# Side-chain recognition in a minibinder against a RelE/ParE family toxin

The target is a RelE/ParE family toxin from a type II toxin-antitoxin system.

Target sequence: MNWNIEYSKRANDFIEEHGIRERVRESIKNFILKITGLNINIDVKKLKGEWAGYYRIRKGKIRIILNPSIESKSIFVDVVDFRGNVYK

Starting binder sequence: DIYVFMRSAVAALDRYGVRAERLSVLETLATDAFTIRAAVVTAGGRRKRFALRGRKSDPADFERRIERLVKRVAQ

This is the structural model for those sequences.
Amino acid sequence: MNWNIEYSKRANDFIEEHGIRERVRESIKNFILKITGLNINIDVKKLKGEWAGYYRIRKGKIRIILNPSIESKSIFVDVVDFRGNVYK
Amino acid sequence: DIYVFMRSAVAALDRYGVRAERLSVLETLATDAFTIRAAVVTAGGRRKRFALRGRKSDPADFERRIERLVKRVAQ
């Protein structure tokens, strides 16, 4: 698959810190498959407001905030973090 | 993997006093290629943009090339 994946410094740093590059790549690949027409079930939400044009995807504890462009076959990954890791 | 290249870019920027407003790493899935992209402000206040492509298999080459590039940008 010949998509370009661009990672912000903060997303890249989080990926490196936690050793999750391959899990993030797999999640993004599945997102690409979904937005290019495959009927697959992924946890995705289109964001609004200041995040308009962005999507949040979740896989296990991993949350990814990204902005796709089908025209340029590119994904910009702005945030990668863990959801639900901070509890009282 | 591509993590060392972001570190090389940050080290070069710090060494020559160049501040990054935006810094990113781009990869094409299943290839050896990557690109560091930056929008920066020099110590003199000039805004510049650059991109430098590298191969994941040759981190020392990228480290030399990004250092030379940032040195030129800082001037």
């Amino acid at each position: 698959m010949n998509w370009n994946i661009e990672y912000s410094k903060r997303a890249n740093d989080f990926i490196e810190e936690h050793g999750i590059r391959e899990r993030v790549r797999e999640s993004i690949k599945n997102f690409i498959l979904k937005i290019t027409g495959l009927n697959i079930n992924i946890d995705v939400k289109k964001l609004k407001g200041e995040w308009a044009g962005y999507y949040r995807i979740r896989k296990g504890k991993i949350r990814i905030i990204l902005n796709p462009s089908i025209e340029s076959k590119s994904i910009f990954v702005d945030v990668v973090d863990f959801r639900g890791n901070v509890y009282k | 993997d591509i993590y060392v290249f972001m570190r090389s870019a940050v080290a070069a920027l710090d060494r020559y006093g160049v501040r990054a407003e935006r810094l990113s790493v781009l990869e094409t899935l299943a290839t050896d290629a990557f690109t560091i992209r930056a929008a920066v402000v020099t110590a003199g206040g000039r805004r510049k943009r650059f991109a430098l492509r590298g191969r994941k298999s040759d981190p020392a080459d990228f480290e030399r090339r990004i250092e030379r590039l940032v040195k030129r940008v800082a001037q």

Every structure and every effect on binding described here comes from computational prediction of the complex, not from measurement.

1. Once I2G is in the binder, affinity is predicted to be about the same. In the parent sequence, meaning the best design so far, I2 sits in the first helix and rests against target Y7 and R21. Glycine has no side chain and keeps no lasting contact with the target, which suggests that this packing contributes little. With no advantage to the mutant, the parent sequence keeps I2.

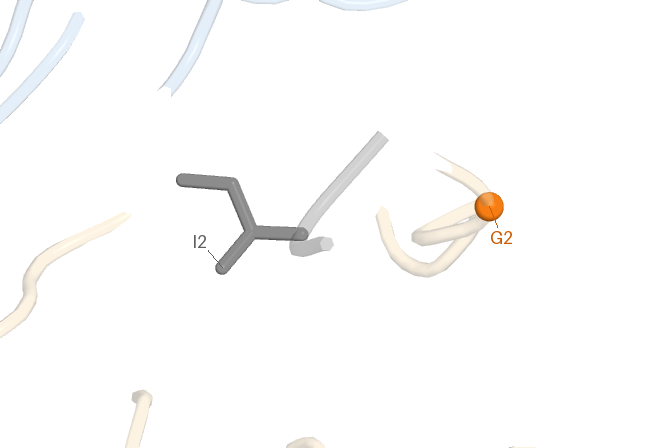
The I2G site, with the old binder laid onto the new pose, the old side chain in gray and the new residue in orange; target residues, blue in close-ups, are too distant to appear. Here and below, any dashes link polar atoms that lie close in one sampled model; some don't hold up in repeat predictions, and the text doesn't count them.

2. Swapped into the parent sequence, E27V is predicted to impair binding severely. E27 lies in the binder's first strand, where its backbone hydrogen-bonds to that of target I5. It also packs against and hydrogen-bonds to target Y7, and forms a salt bridge with target R25. Valine offers neither a charge nor a polar side chain, a plausible cause of the loss. The mutant cannot be placed reliably on the target, however, so its contacts are unknown.

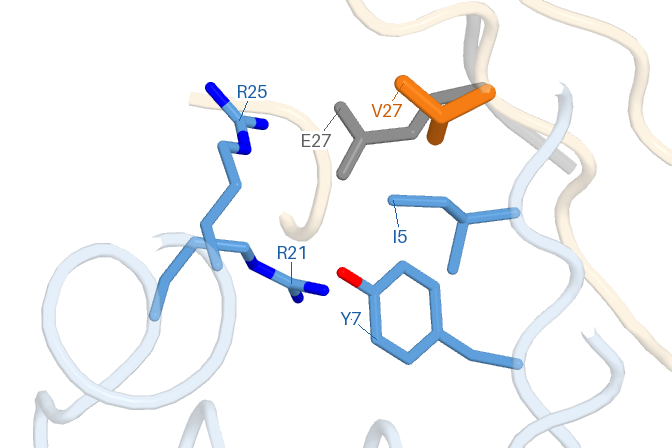
The E27V mutation with target I5, Y7, R21 and R25.

3. The V25M mutant is expected to bind much less avidly than the parent sequence. Binder V25, in the first strand, pairs its backbone with target Y7 and lies against Y7 and N12. Methionine retains these contacts, while binder I2 loses its packing on target Y7. Since I2 appears dispensable, that loss hardly explains the result. One possibility is that the site suits a compact, β-branched residue better than a long, flexible one.

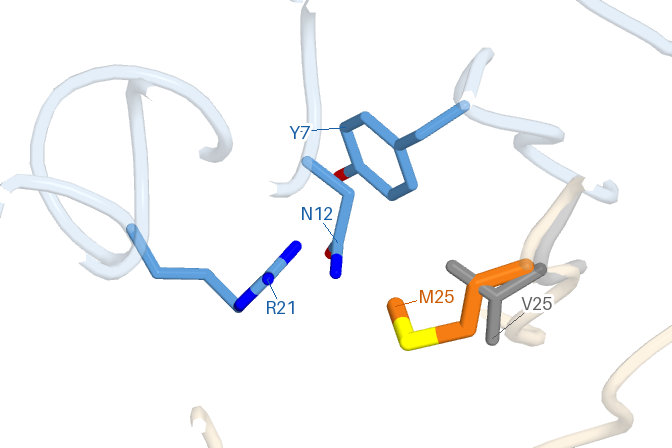
The V25M mutation with target Y7, N12 and R21.

4. With T28N in the sequence, predicted affinity is higher. At the end of the binder's first strand, T28 hydrogen-bonds to target N4, whereas asparagine bonds to both N4 and N2. Its amide can donate and accept hydrogen bonds farther from the backbone than a threonine hydroxyl, which probably helps it span these polar neighbors. Binder L29 also gains packing against target M1, although binder Y3 loses a backbone hydrogen bond with target E16. T28N is carried forward into the parent sequence.

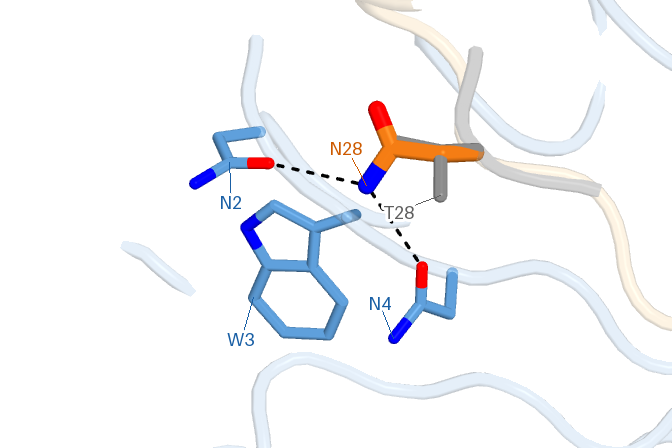
The T28N mutation with target N2, W3 and N4.

5. Introduced into the new parent sequence, S24A sharply weakens modelled binding. Binder S24, in the first strand, touches target E6 and hydrogen-bonds to it. Alanine still touches E6 but lacks the hydroxyl, and binder L26 also loses contact with target N4. A hydroxyl is a good partner for a carboxylate, so the missing hydrogen bond is the likeliest cause. Serine stays.

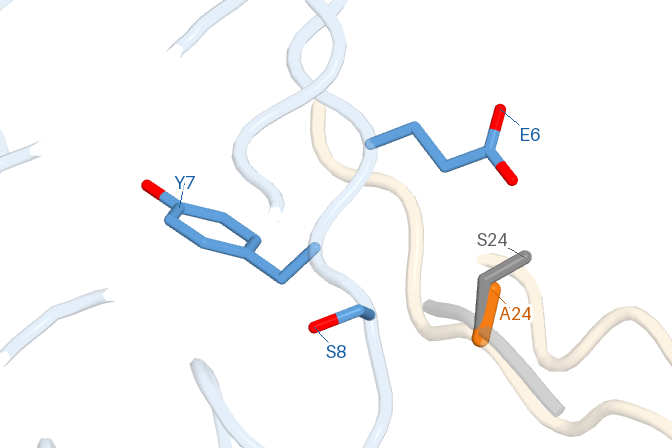
The S24A mutation with target E6, Y7 and S8.

6. The M6V mutant is predicted to bind far less avidly than the parent sequence. From the binder's first helix, M6 reaches target K9, whose long aliphatic stem offers a surface for nonpolar packing. Valine only grazes target N12 and E16, and binder I2 and V25 both lose their packing against target Y7. The shorter, branched side chain appears unable to reach K9 and may alter how the helix sits beside the strand.

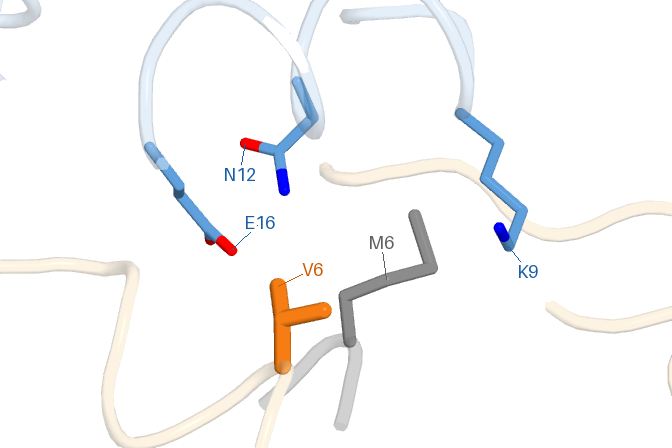
The M6V mutation with target K9, N12 and E16.

7. Once V25R is in the sequence, affinity is expected to be much lower. Arginine keeps the backbone bond to target Y7 and the contact with N12, but exchanges packing on Y7 for a place beside target R21, bringing positive charges together. Binder I2 also leaves Y7. Binder L29 gains packing and a backbone hydrogen bond with target R25, evidently too little to compensate. Repulsion may contribute, but neutral methionine also fares badly here, so excess length or lost branching is the more general inference.

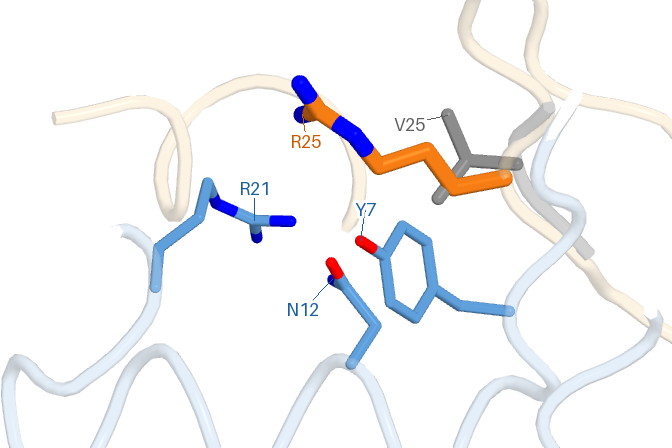
The V25R mutation with target Y7, N12 and R21.

8. Swapped into a parent sequence that now carries N28, E27V again greatly impairs predicted binding. This time the contacts can be read. Valine preserves the backbone bond to target I5 and the packing on Y7, but loses the hydrogen bond to Y7 and the salt bridge to R25. Target R25 instead meets binder L29 through packing and a backbone hydrogen bond. Since the strand pairing survives at this position, the carboxylate appears to be what matters.

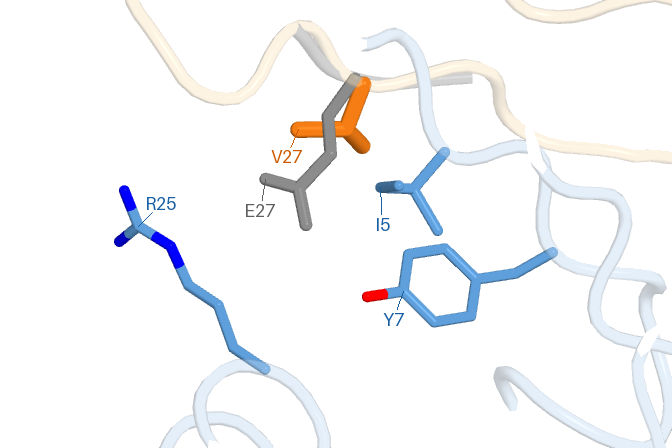
The E27V mutation with target I5, Y7 and R25.

9. The E27I mutant is expected to bind much less avidly than the parent sequence. Like valine, isoleucine holds the backbone bond to target I5 and lies against Y7 without the polar contacts of the glutamate side chain. Binder L29 again engages target R25, and binder I2 loses target Y7. Extra nonpolar bulk seems no substitute for an acid that complements both a tyrosine hydroxyl and an arginine. E27 is retained.

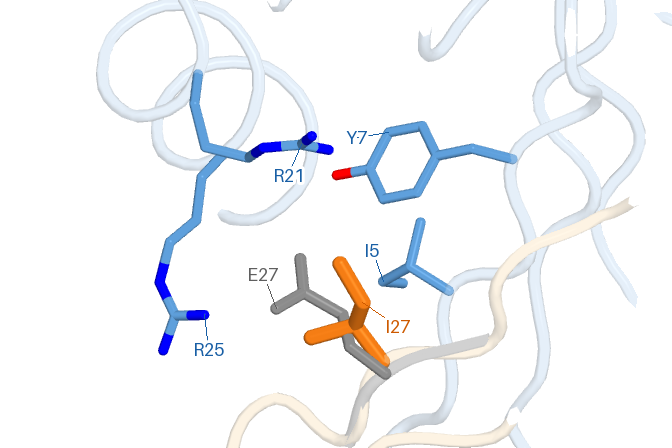
The E27I mutation with target I5, Y7, R21 and R25.

10. With A30Y in place, computed affinity is lower. A30, in the loop after the binder's first strand, only brushes target M1 and N2. Tyrosine packs against M1, but binder L29 gives up its own contact with that residue. The ring therefore seems to displace a neighbor, in an exchange that costs more than it returns. The parent sequence keeps alanine.

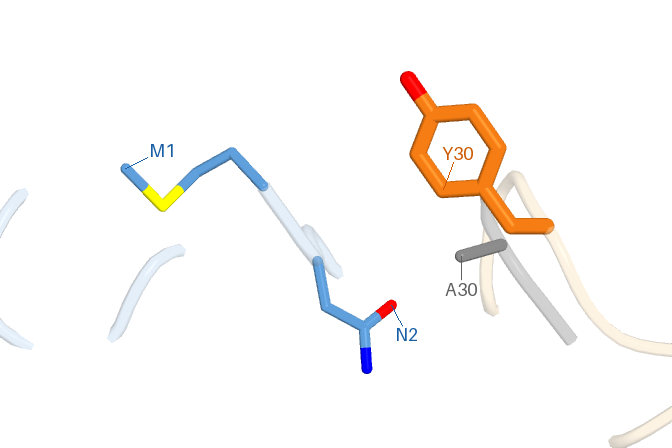
The A30Y mutation with target M1 and N2.

11. Placed in the parent sequence, R7K leaves predicted binding essentially unaltered. R7, in the binder's first helix, forms a salt bridge with target E16, while lysine keeps the charge but finds no steady partner. The bridge appears to be worth little, as is common for ion pairs that compete with water. The mutation is not carried forward.

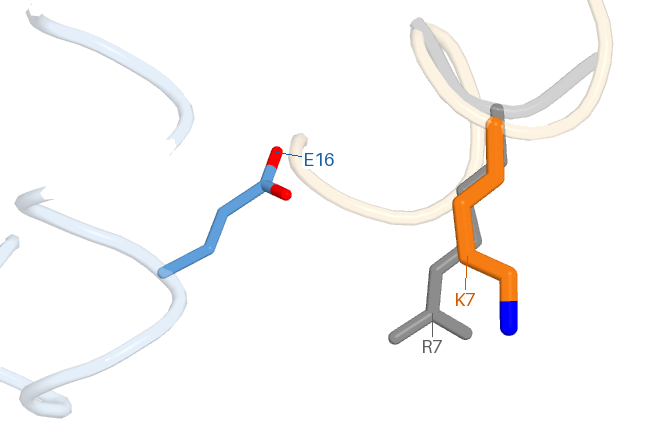
The R7K mutation with target E16.

12. The I2R mutant is predicted to bind less avidly than the parent sequence. Arginine gives up the packing of isoleucine on target Y7 and R21 and settles nowhere else on the target. In addition, binder Y3 loses its packing on target E16, and binder V25 its packing on target Y7. Because glycine is tolerated here, the penalty probably comes from what arginine introduces: a long, positive side chain in a region that already holds target R21.

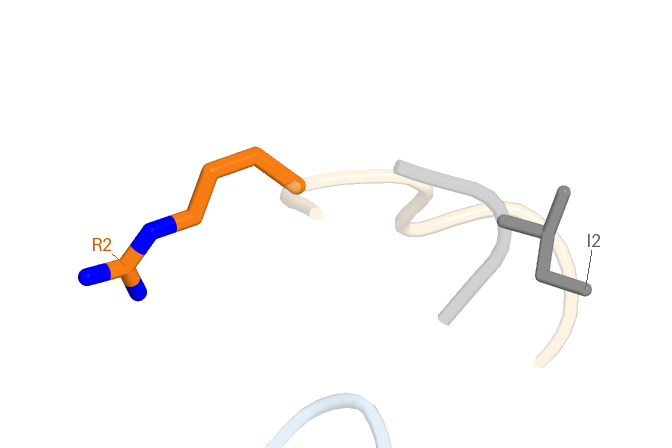
The I2R mutation, with the old binder laid onto the new pose and no target residue near enough to be drawn.

13. Once D1W is in the sequence, affinity is predicted to fall. D1, the binder's N-terminal residue, forms a salt bridge with target R21 in the current parent sequence, having paired with target R25 in the starting design. Tryptophan makes no persistent contact, and binder I2 slips off target Y7. A small acid seems a better match for this basic patch than a large aromatic ring, and D1 stays.

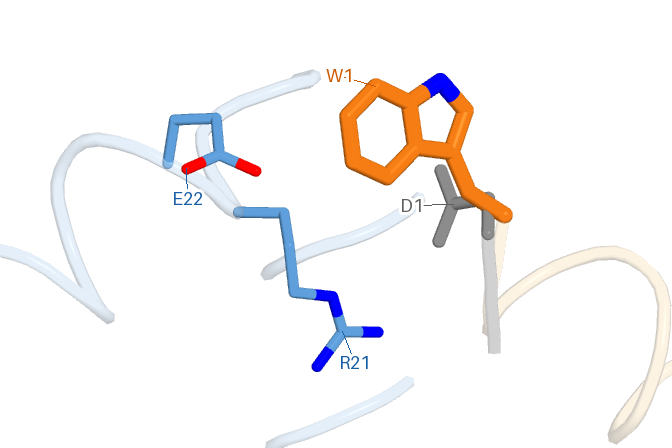
The D1W mutation with target R21 and E22.

14. Swapped into the parent sequence, L23F strongly impairs modelled binding. L23, in the binder's first strand, pairs its backbone with target K9 and packs against it, and phenylalanine does the same. The differences lie nearby. Binder M6 moves from target K9 to N12, binder I2 and V25 stop packing on target Y7, and binder Y3 regains its backbone hydrogen bond with target E16. The rigid ring probably crowds the space around K9 and shifts the helix, so a mutation can keep its own contacts while spoiling those of its neighbors.

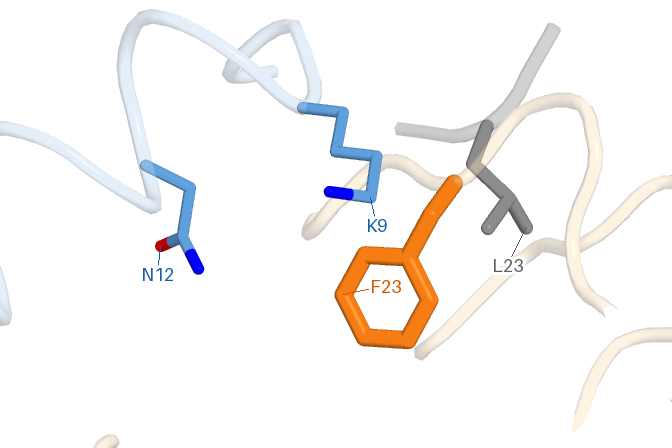
The L23F mutation with target K9 and N12.

15. The L29G mutant is expected to bind far less avidly than the parent sequence. Binder L29, just beyond the first strand, nestles against target M1, I5 and K29, and its backbone hydrogen-bonds to that of target W3. Glycine loses all of this and merely skims target R25, while binder I2 loses target Y7. Leucine appears to be a hydrophobic anchor that also holds the loop backbone in position for pairing, something flexible glycine is poorly suited to do.

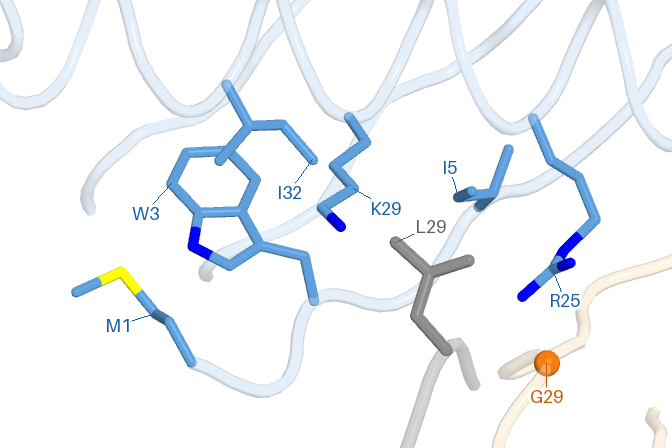
The L29G mutation with target M1, W3, I5, R25, K29 and I32.

16. With L26I in the sequence, computed affinity is higher. Both isomers sit in the binder's first strand and pack against target N4 and E6, so the contacts do not explain the gain. Isoleucine is β-branched and favors extended backbone conformations, which may help hold the strand in its pairing geometry. L26I joins T28N in the parent sequence.

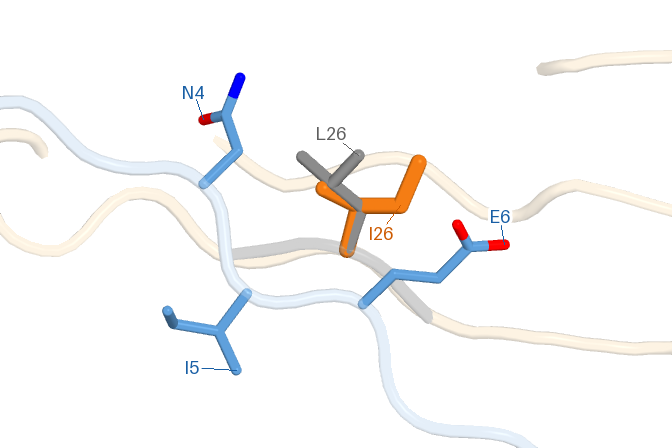
The L26I mutation with target N4, I5 and E6.

17. Introduced into this updated parent sequence, I2G again makes no appreciable difference to predicted binding. Packing on target Y7 and R21 gives way to glancing contact with N12, E16 and R21. Meanwhile binder E27 gains packing on target I5, and binder L29 on target R25. These adjustments may offset the loss, although the same outcome in both backgrounds suggests that the isoleucine side chain is simply not needed. The parent sequence is unchanged.

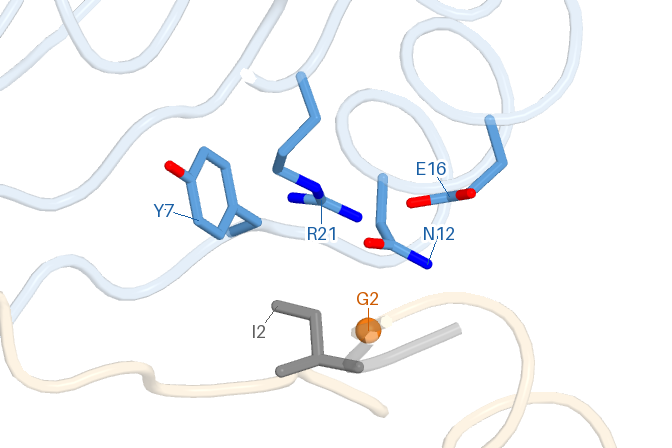
The I2G mutation with target Y7, N12, E16 and R21.

18. The M6H mutant is predicted to bind much less avidly than the parent sequence. Histidine leaves target K9 and makes only faint contact with N12, D13 and E16. The disturbance reaches the strand: binder L23 loses its backbone bond to target K9, and binder V25 no longer packs on target Y7 or N12. Taken with M6V, this suggests a need for a long, flexible, nonpolar side chain, which neither a short branch nor a polar ring supplies.

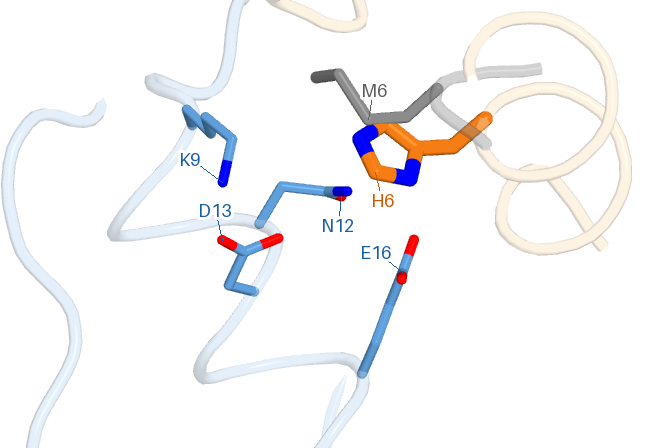
The M6H mutation with target K9, N12, D13 and E16.

19. Once Y3S is in the sequence, affinity is predicted to rise. Y3, in the binder's first helix, lies against target E16. Serine keeps that contact and adds hydrogen bonds to target N12 and R21, and the salt bridge from binder R7 to target E16, absent in the immediate parent, returns. A small polar residue probably fits this polar surface more closely than a bulky ring. Given the tolerance of R7K, the new hydrogen bonds are the likelier source of the gain. Y3S is carried forward.

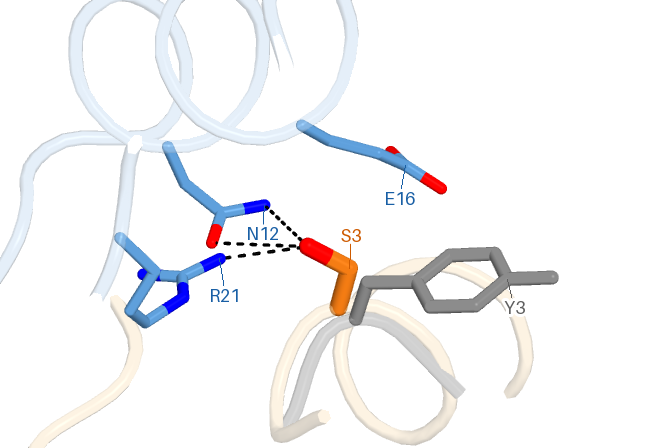
The Y3S mutation with target N12, E16 and R21.

The best design overall is Y3S+L26I+T28N. It is predicted to bind far better than the starting design, and its interface is modelled with confidence.

Final binder sequence: DISVFMRSAVAALDRYGVRAERLSVIENLATDAFTIRAAVVTAGGRRKRFALRGRKSDPADFERRIERLVKRVAQ

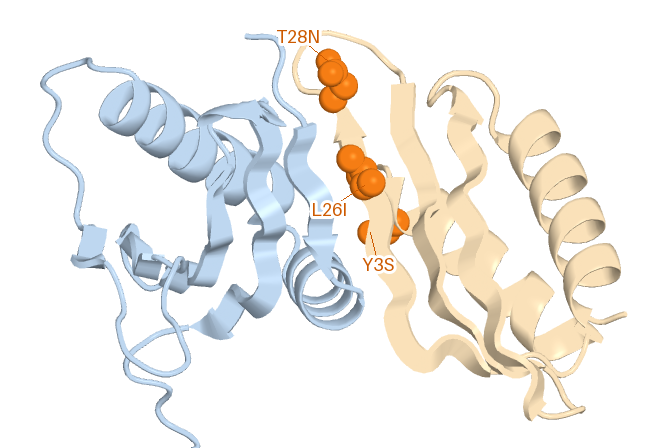
The whole final complex, with the target in pale blue, the binder in pale orange and the side chains changed by Y3S+L26I+T28N as orange spheres.

The predictions favor a binder that lays a strand alongside the target's N-terminal segment, with binder positions 23, 25, 27 and 29 bonding through the backbone to target K9, Y7, I5 and W3, respectively. Pairing alone is not enough, since several mutants keep it and still lose much of their predicted affinity. The preferred nonpolar residues are leucine at 23 and methionine at 6 around target K9, compact valine at 25 against target Y7 and N12, isoleucine at 26 over target N4 and E6, and leucine at 29 against target M1, I5 and K29.

At the binder's polar positions, the predictions favor serine at 24 for target E6, glutamate at 27 for target Y7 and R25, asparagine at 28 for target N2 and N4, and serine at 3 for target N12 and R21. Aspartate at 1 complements the target's nearby arginines. Binder positions 2 and 7 are less demanding, accepting glycine and lysine, respectively.

The changes to avoid, by the same predictions, are stripping the polar group from binder position 24 or 27, removing the side chain at 29, and putting a short or polar residue at 6. Long side chains at 25, aromatic rings at 1, 23 or 30, and arginine at 2 or 25, near target R21, are also expected to weaken binding.